The target is a RelE/StbE family mRNA interferase toxin from a type II toxin-antitoxin system of Candidatus Shapirobacteria.

Target sequence: MKVIFDTKFRKIIKKRFPKSSMVRYQFTNRLKMFIDDPKNDVLKCHKLTGKMAGLNAMSVNGDVRAIYYMKCEDVACFIDIGTHNQVYGK

The binder is a nanobody with this starting sequence: QVQLQESGGGLVQAGGSLRLSCAASGSIDDILFMGWYRQAPGKQREFVAISTEVSTQDAGSVKGRFTISRDNAKNTVYLQMNSLEPEDTAVYYCNVLTLDGQYWGQGTQVTVSA

Here is the predicted structure of the unmutated complex.
């Protein structure tokens, strides 16, 4: 699996989860698992519904999720990362 | 953009050791991880080891024999390869993931003779 990061994602992750934060580290480890096998049970990758249809969620930790869409069969584009409330709640 | 410089490969007898190096330069502030993959003739490229700023992970097949380390000041990752076996013969590729993409080194040949 190849991964790319949307411009907004790059801004969001730097603001919400600075370099050396625990969440930045957890995301990097989960992203490595995702690149190797997105079906890894730890990631709990799943399609989203409703107004988020066409997007997917990857678990970073118990509360934090990373949101992505499939640009093509083997390329995922990450667009958002945050706590459950930050990514689902508006 | 990130540019990668690999070194440290070569020919070694079984049971020997090698140390691979990969230095990253350019837009390095966005590096998420640095690591190593390898590809033997006729096989798929496989994961060897990865380092973040604070942690490491390695493949089960090399556990206990290979050690990955990182010099954050130099943005350089190292692979110390001990107790080498003929099955470790492969081209070893540096891999760097940044927020703007994945980067691969040109590869360095490691050959382990019986």

The site on the target is mostly helical, with a neighbouring strand and loop. It combines hydrophobic residues (Val3, Phe5, Phe9, Ile13, Phe27, Leu31, Ile35) with basic ones (including Arg10, Lys14, Lys19, Arg24 and Lys32), along with Tyr25 and Thr28. Numbering runs sequentially along each chain and follows no antibody scheme. Every substitution is in the binder and is made on the best design so far. All structures and effects on binding are computed predictions, not measurements.

## Step 1: Ser55 and Leu99

Relative to the starting design, serine 55 to tryptophan with leucine 99 to aspartate weakens the predicted association. Ser55 in CDR2 hydrogen-bonds to target Tyr25, while Leu99 in CDR3 rests against target Phe5, Ile13 and Lys14. The variant cannot be placed reliably on the target, and either the added bulk or the new charge could be responsible.

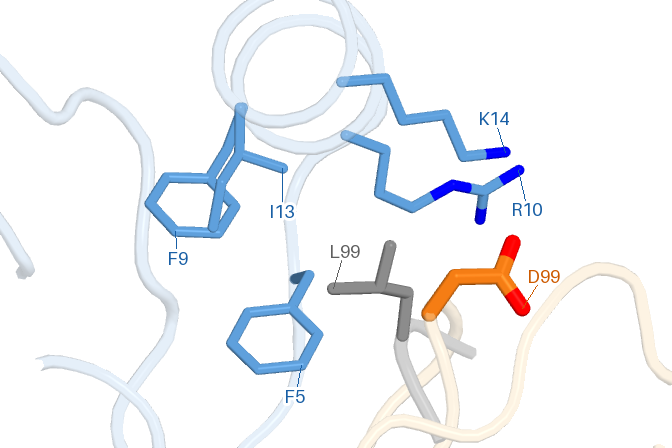
Leucine 99 to aspartate is shown near target Phe5, Ile13 and Lys14, with the old side chain gray, the new one orange and target residues blue. Only one of the repeated predictions is pictured each time, with dashes for its possible hydrogen bonds; the text counts only contacts that most of the models share.

## Step 2: Ile50 and Thr52

Isoleucine 50 to glutamine with threonine 52 to asparagine appears to have little effect on predicted binding, and the pair is not kept. The original CDR2 residues lie against target Lys32 and Thr28 respectively. Their amide replacements only graze the surface, which suggests that this packing contributes little.

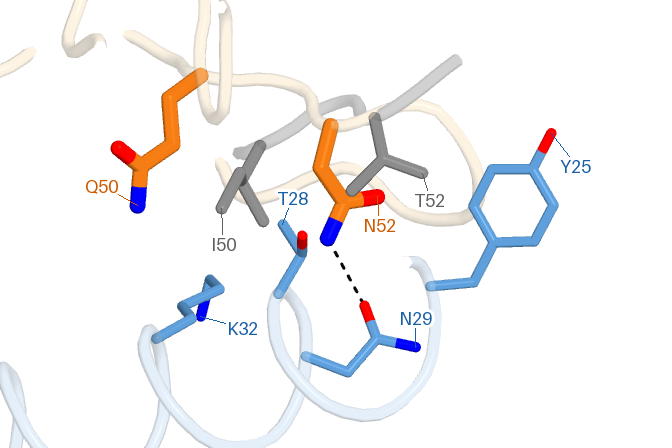
Isoleucine 50 to glutamine and threonine 52 to asparagine are shown with target Tyr25, Thr28, Asn29 and Lys32.

## Step 3: Ser55

Given serine 55 to proline, the model expects essentially unaltered binding, and serine stays. Proline lacks the hydroxyl, and both the hydrogen bond and most of the contact with target Tyr25 disappear. Binder Glu53 gains a hydrogen bond to the backbone of target Ser20, which may compensate.

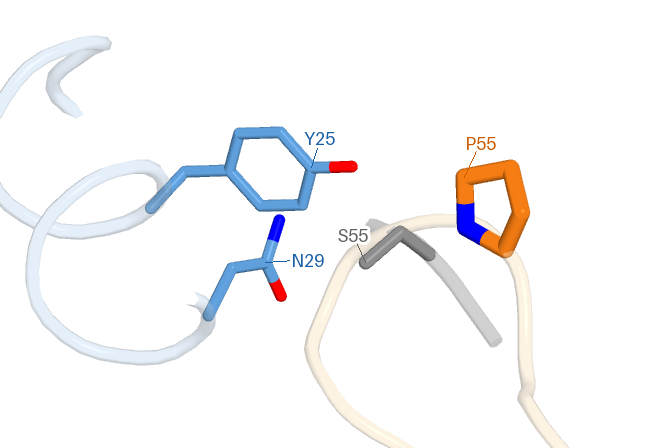
Serine 55 to proline is shown beside target Tyr25 and Asn29.

## Step 4: Leu32

Compared with the best design so far, leucine 32 to serine weakens the modelled association and is dropped. Leu32 in CDR1 leans on target Phe5, and the variant has no dependable bound structure. A small polar side chain probably cannot cover that aromatic ring as leucine does.

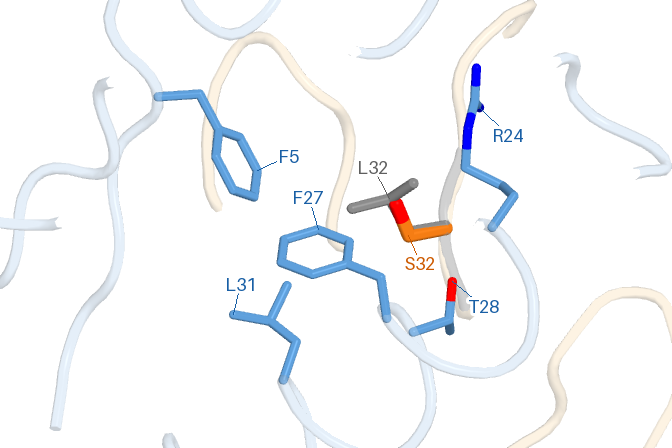
Leucine 32 to serine is shown with target Phe5, Phe27, Thr28 and Leu31.

## Step 5: Leu99

Leucine 99 to aspartate, now alone, appears to impair predicted binding, so leucine stays. The variant's placement is uncertain, but a carboxylate would likely be costly to strip of water beside target Phe5 and Ile13, even with Lys14 nearby. This substitution could account for step 1, leaving the effect of tryptophan at binder position 55 unknown.

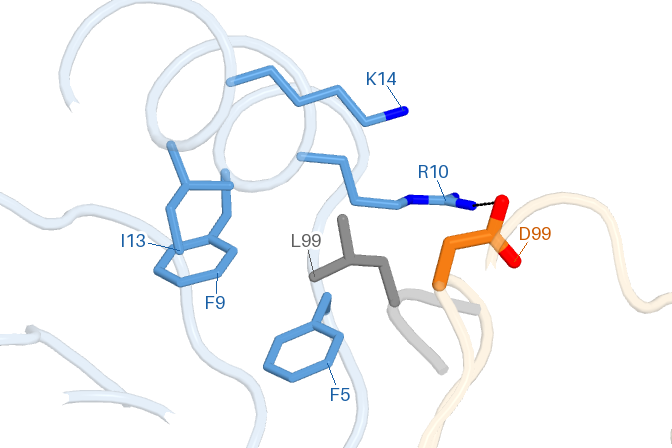
Leucine 99 to aspartate is shown among target Phe5, Phe9, Arg10, Ile13 and Lys14.

## Step 6: Leu97

Given leucine 97 to serine, the model expects diminished binding, and the variant is set aside. Leu97 in CDR3 nestles against target Val3 and Leu31, spanning the strand and a helix. Serine yields no trustworthy complex, plausibly because it is too short and polar to fill that space.

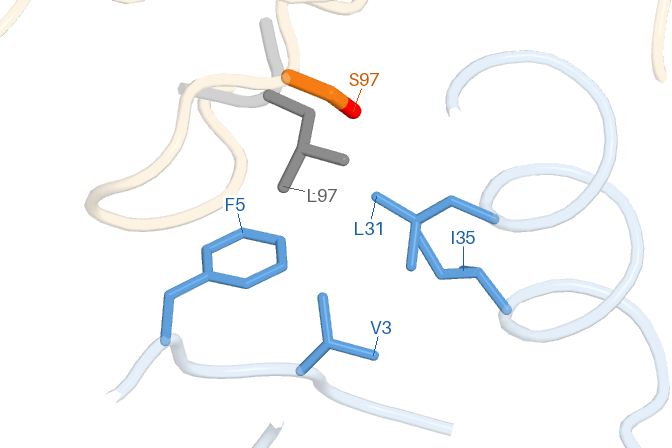
Leucine 97 to serine is shown with target Val3, Phe5, Leu31 and Ile35.

## Step 7: Leu99

Relative to the best design so far, leucine 99 to lysine weakens the predicted association and is not kept. No clear binding arrangement emerges. Lysine would bring a positive charge toward target Phe5, Ile13 and the like-charged Lys14. Since both charges fare poorly here, the loss of leucine's nonpolar packing is the likely common cause.

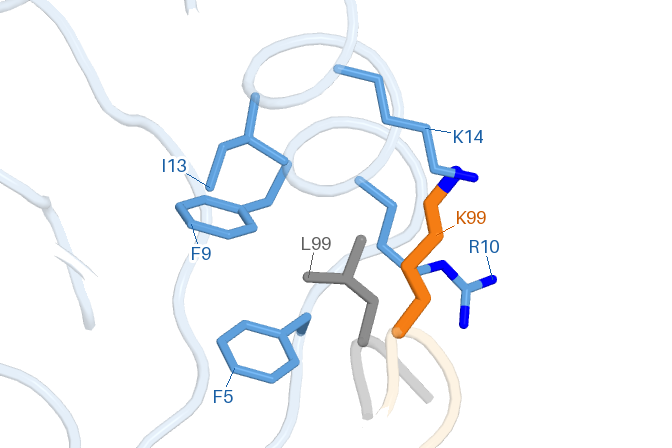
Leucine 99 to lysine is laid onto the earlier design's pose, near target Phe5, Ile13 and Lys14.

## Step 8: Glu53 and Leu99

Glutamate 53 to threonine with leucine 99 to glycine appears to impair modelled binding, and neither is retained. Threonine cannot form the salt bridge that Glu53 in CDR2 makes with target Lys19, and glycine removes the hydrophobic side chain at position 99 entirely. The variant is not reliably positioned, and the two effects cannot be separated.

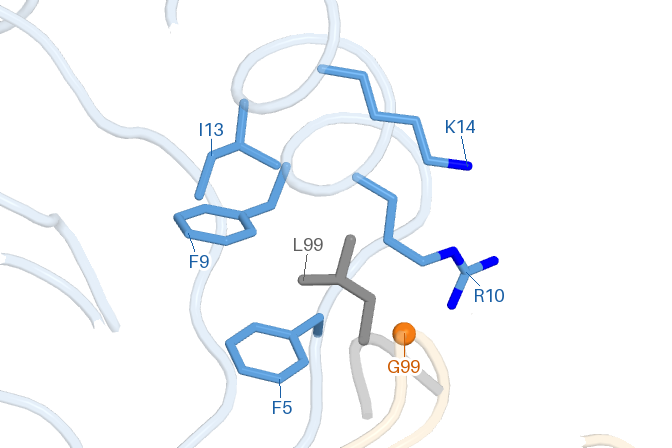
Leucine 99 to glycine is shown with target Phe5, Phe9, Arg10, Ile13 and Lys14.

## Step 9: Asp100

With aspartate 100 to isoleucine, expected binding is about the same, so the starting design remains the best so far. Either side chain at this CDR3 position only brushes target Arg10, suggesting that the charge matters little. Neighbouring Leu99 loses its contact with target Phe5 at no evident net cost.

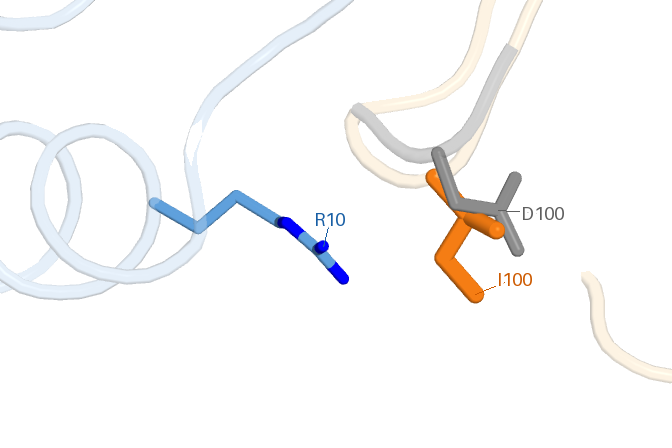
Aspartate 100 to isoleucine is shown beside target Arg10.

## Step 10: Leu32 and Asp100

Relative to the best design so far, leucine 32 to phenylalanine with aspartate 100 to alanine strengthens the predicted association, and both are carried forward. Where leucine meets only target Phe5, the ring also reaches Ile13, Phe27, Thr28 and Leu31. Binder Ala100 still hardly meets target Arg10. Better filling of the hydrophobic patch by Phe32 is a plausible explanation, although neither substitution is tested alone.

Elsewhere, binder Asp29 takes over from Asp30 in the salt bridge with target Lys14. Binder Leu99 gains contact with target Phe9, and binder Thr52 loses its packing against target Thr28.

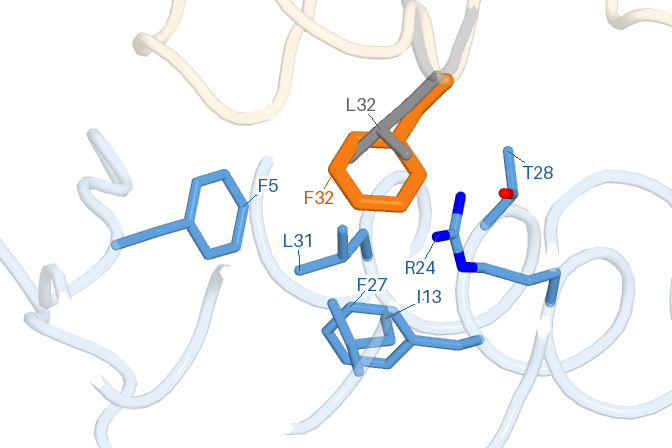
Leucine 32 to phenylalanine is shown among target Phe5, Ile13, Phe27, Thr28 and Leu31.

## Step 11: Thr98

Threonine 98 to serine appears to improve predicted binding and joins the best design so far. It removes a methyl group from the residue between the CDR3 leucines. Threonine and serine both merely skim target Phe5, so the contacts do not explain the gain.

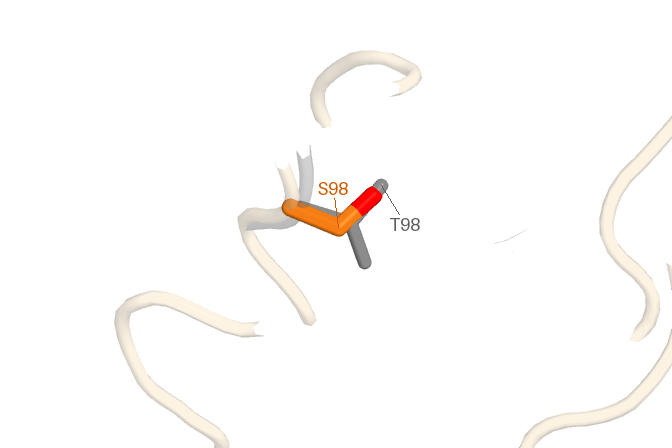
Threonine 98 to serine is shown with no target residue close enough to be drawn.

## Step 12: Leu99

Given leucine 99 to lysine in this updated design, the model expects greatly diminished binding, and leucine stays. Leu99 now sits against target Phe5, Phe9, Arg10, Ile13 and Lys14, whereas the variant finds no convincing fit. As in step 7, a charged group seems unsuited to this position, where even the basic target residues may be offering their nonpolar stems.

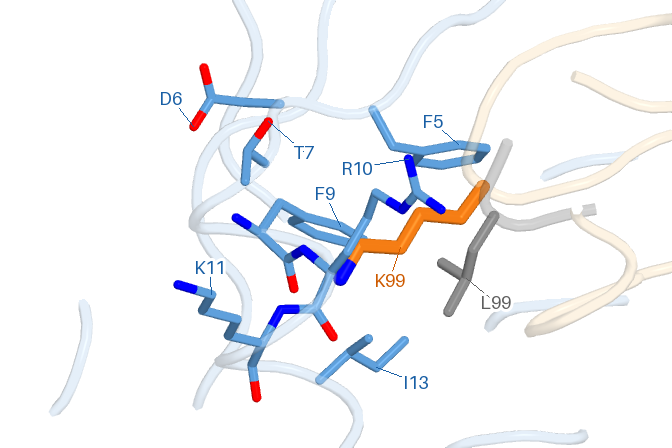
Leucine 99 to lysine is laid onto the earlier design's pose, near target Phe5, Phe9, Arg10 and Ile13.

## Step 13: Asp29 and Leu97

Against the best design so far, aspartate 29 to glutamate with leucine 97 to proline sharply weakens the predicted association and is discarded. Asp29 in CDR1 forms salt bridges with target Arg10 and Lys14, while binder Leu97 contacts target Val3, Phe5, Leu31 and Ile35. The variant's contacts are too uncertain to read. Proline may remove packing and distort CDR3, and the longer glutamate may misplace its charge.

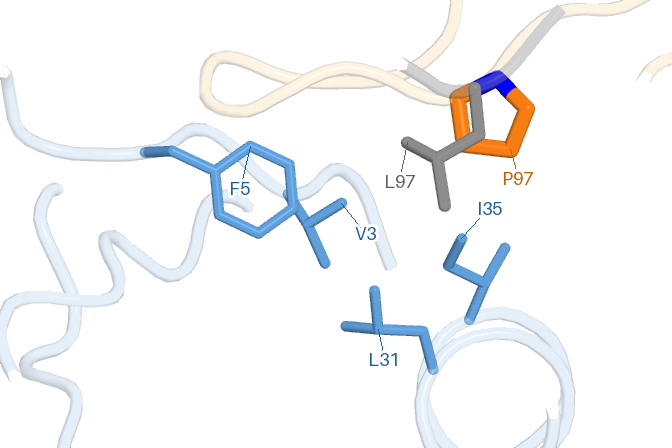
Leucine 97 to proline is laid onto the earlier design's pose, with target Val3, Phe5, Leu31 and Ile35.

## Step 14: Asp29

Aspartate 29 to lysine appears to impair modelled binding severely, so aspartate stays. Its salt bridges with target Arg10 and Lys14 vanish, and the lysine makes no lasting contact. Binder Asp30 switches from target Arg24 to Lys14 without rescuing the design. This single substitution suggests that the basic patch favors an acidic partner and repels a positive one.

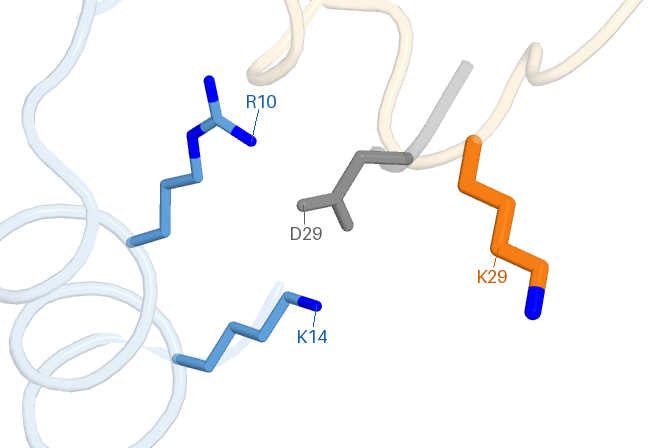
Aspartate 29 to lysine is shown with target Arg10 and Lys14.

## Step 15: Asp30 and Gly101

Given aspartate 30 to glutamate with glycine 101 to arginine, the model expects much poorer binding, and neither is kept. Asp30 in CDR1 pairs with target Arg24, and Gly101 in CDR3 scarcely reaches target Val3. No reliable complex results. The longer acid may upset the salt bridge, or arginine may add unwelcome bulk and charge near a basic surface.

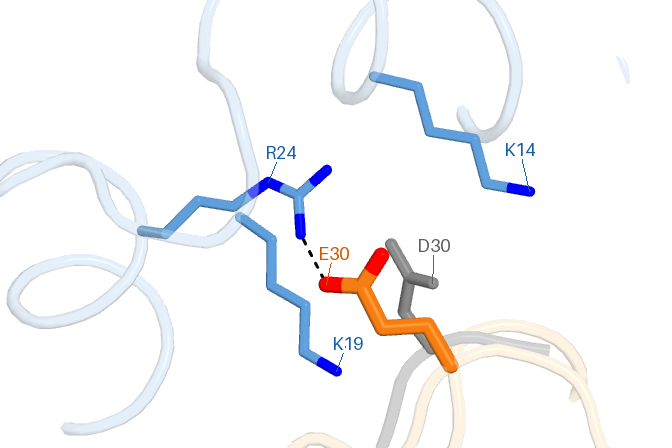
Aspartate 30 to glutamate is shown with target Lys14, Lys19 and Arg24.

## Step 16: Phe32 and Ser98

Relative to the best design so far, phenylalanine 32 to leucine with serine 98 to asparagine greatly weakens the predicted association and is dropped. The variant has no well-defined placement. Losing the ring's broad contact with target Phe5, Ile13, Phe27, Thr28 and Leu31 could explain this, but step 11 shows that binder position 98 is also sensitive, so asparagine may contribute.

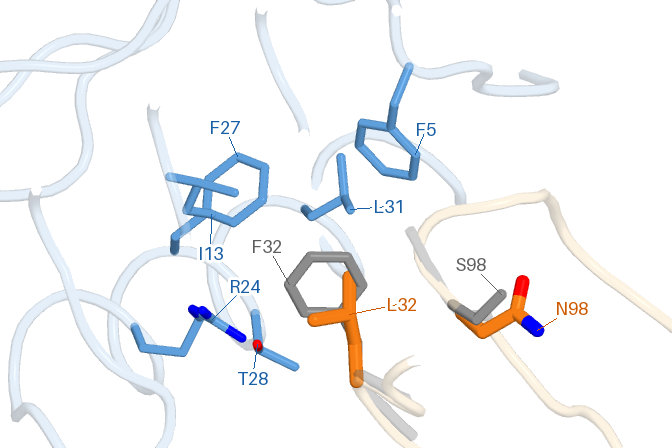
Phenylalanine 32 to leucine and serine 98 to asparagine are shown with target Phe5, Ile13, Phe27, Thr28 and Leu31.

## Step 17: Val54

Valine 54 to glycine appears to leave predicted binding about the same and is not adopted. This CDR2 position loses its contact with target Tyr25, and binder Glu53 loses its salt bridge with target Lys19, while binder Thr52 regains target Thr28. The loop seems able to trade contacts at little cost.

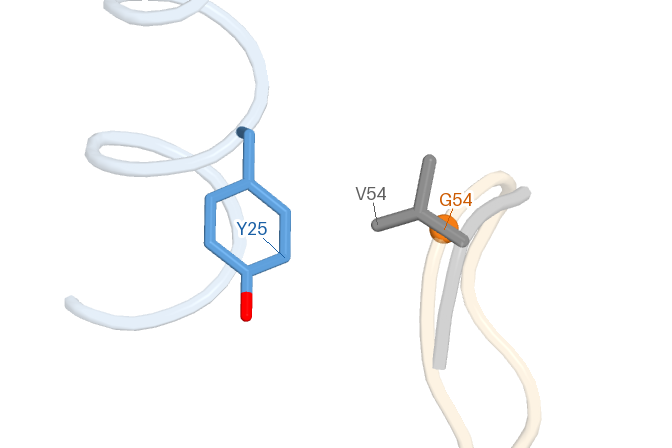
Valine 54 to glycine is shown beside target Tyr25.

## Step 18: Val54 and Thr56

Given valine 54 to glycine with threonine 56 to isoleucine, the model expects roughly unaltered binding, and the best design so far stands. Glycine keeps only a glancing contact with target Tyr25, and binder Thr52 again settles against target Thr28. Neither side chain at CDR2 position 56 engages the target consistently, so the added hydrophobic surface probably goes unused.

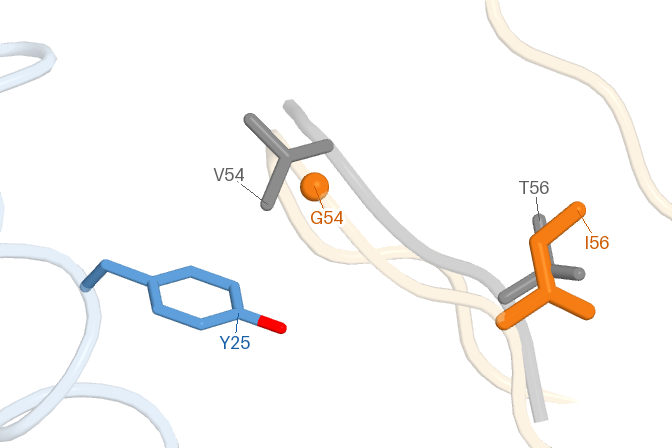
Valine 54 to glycine and threonine 56 to isoleucine are shown with target Tyr25.

## Step 19: Phe33

Relative to the best design so far, phenylalanine 33 to tryptophan strengthens the predicted association and is kept. At this stage Phe33 in CDR1 rests only on target Lys32, whereas tryptophan also reaches Leu31 and Ile35. The larger ring system probably covers more of the helix's nonpolar face while staying against the lysine.

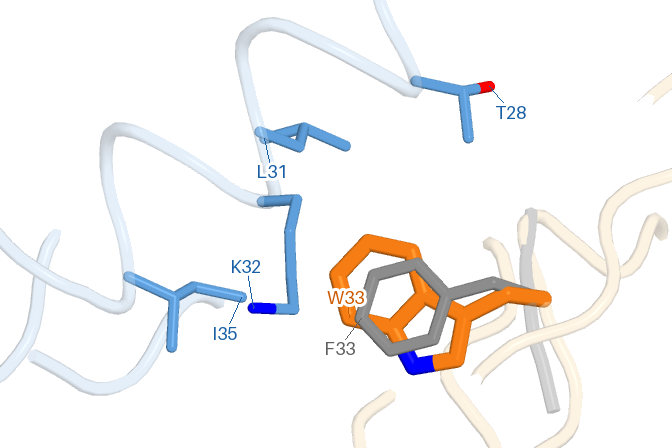
Phenylalanine 33 to tryptophan is shown with target Thr28, Leu31, Lys32 and Ile35.

## The resulting design

The best design overall carries leucine 32 to phenylalanine, phenylalanine 33 to tryptophan, threonine 98 to serine and aspartate 100 to alanine. Its predicted binding is far better than that of the starting design, though confidence in the modelled interface is only moderate.

Final sequence: QVQLQESGGGLVQAGGSLRLSCAASGSIDDIFWMGWYRQAPGKQREFVAISTEVSTQDAGSVKGRFTISRDNAKNTVYLQMNSLEPEDTAVYYCNVLSLAGQYWGQGTQVTVSA

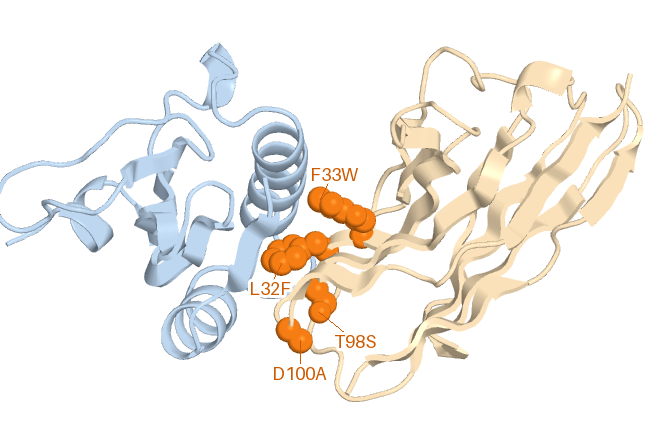
The whole final complex is shown with the target pale blue, the binder pale orange and the side chains that differ from the start as orange spheres.

## What this target wants from a binder

The predictions favor a hydrophobic core supplied by CDR1 and CDR3. In CDR1 that means aromatic side chains: phenylalanine at 32 against target Phe5, Phe27, Thr28 and Leu31, and tryptophan at 33 against target Leu31, Lys32 and Ile35. In CDR3 it means leucine at 97 against target Val3 and Leu31, and leucine at 99 in the patch around target Phe5, Phe9 and Ile13. Between the leucines, serine is preferred to threonine at 98, for reasons that remain unclear.

Beside this core, the favored design has acidic residues facing the target's positive charges, with binder Asp29 meeting target Arg10 and Lys14, and binder Asp30 meeting target Arg24. The evidence is firmer for Asp29, since Asp30 is never changed alone. Binder position 100 and much of CDR2 tolerate change, though no CDR2 substitution tried improves predicted binding.

The predictions argue against serine at binder position 32 or 97, a charge of either sign at 99, and a positive charge at 29.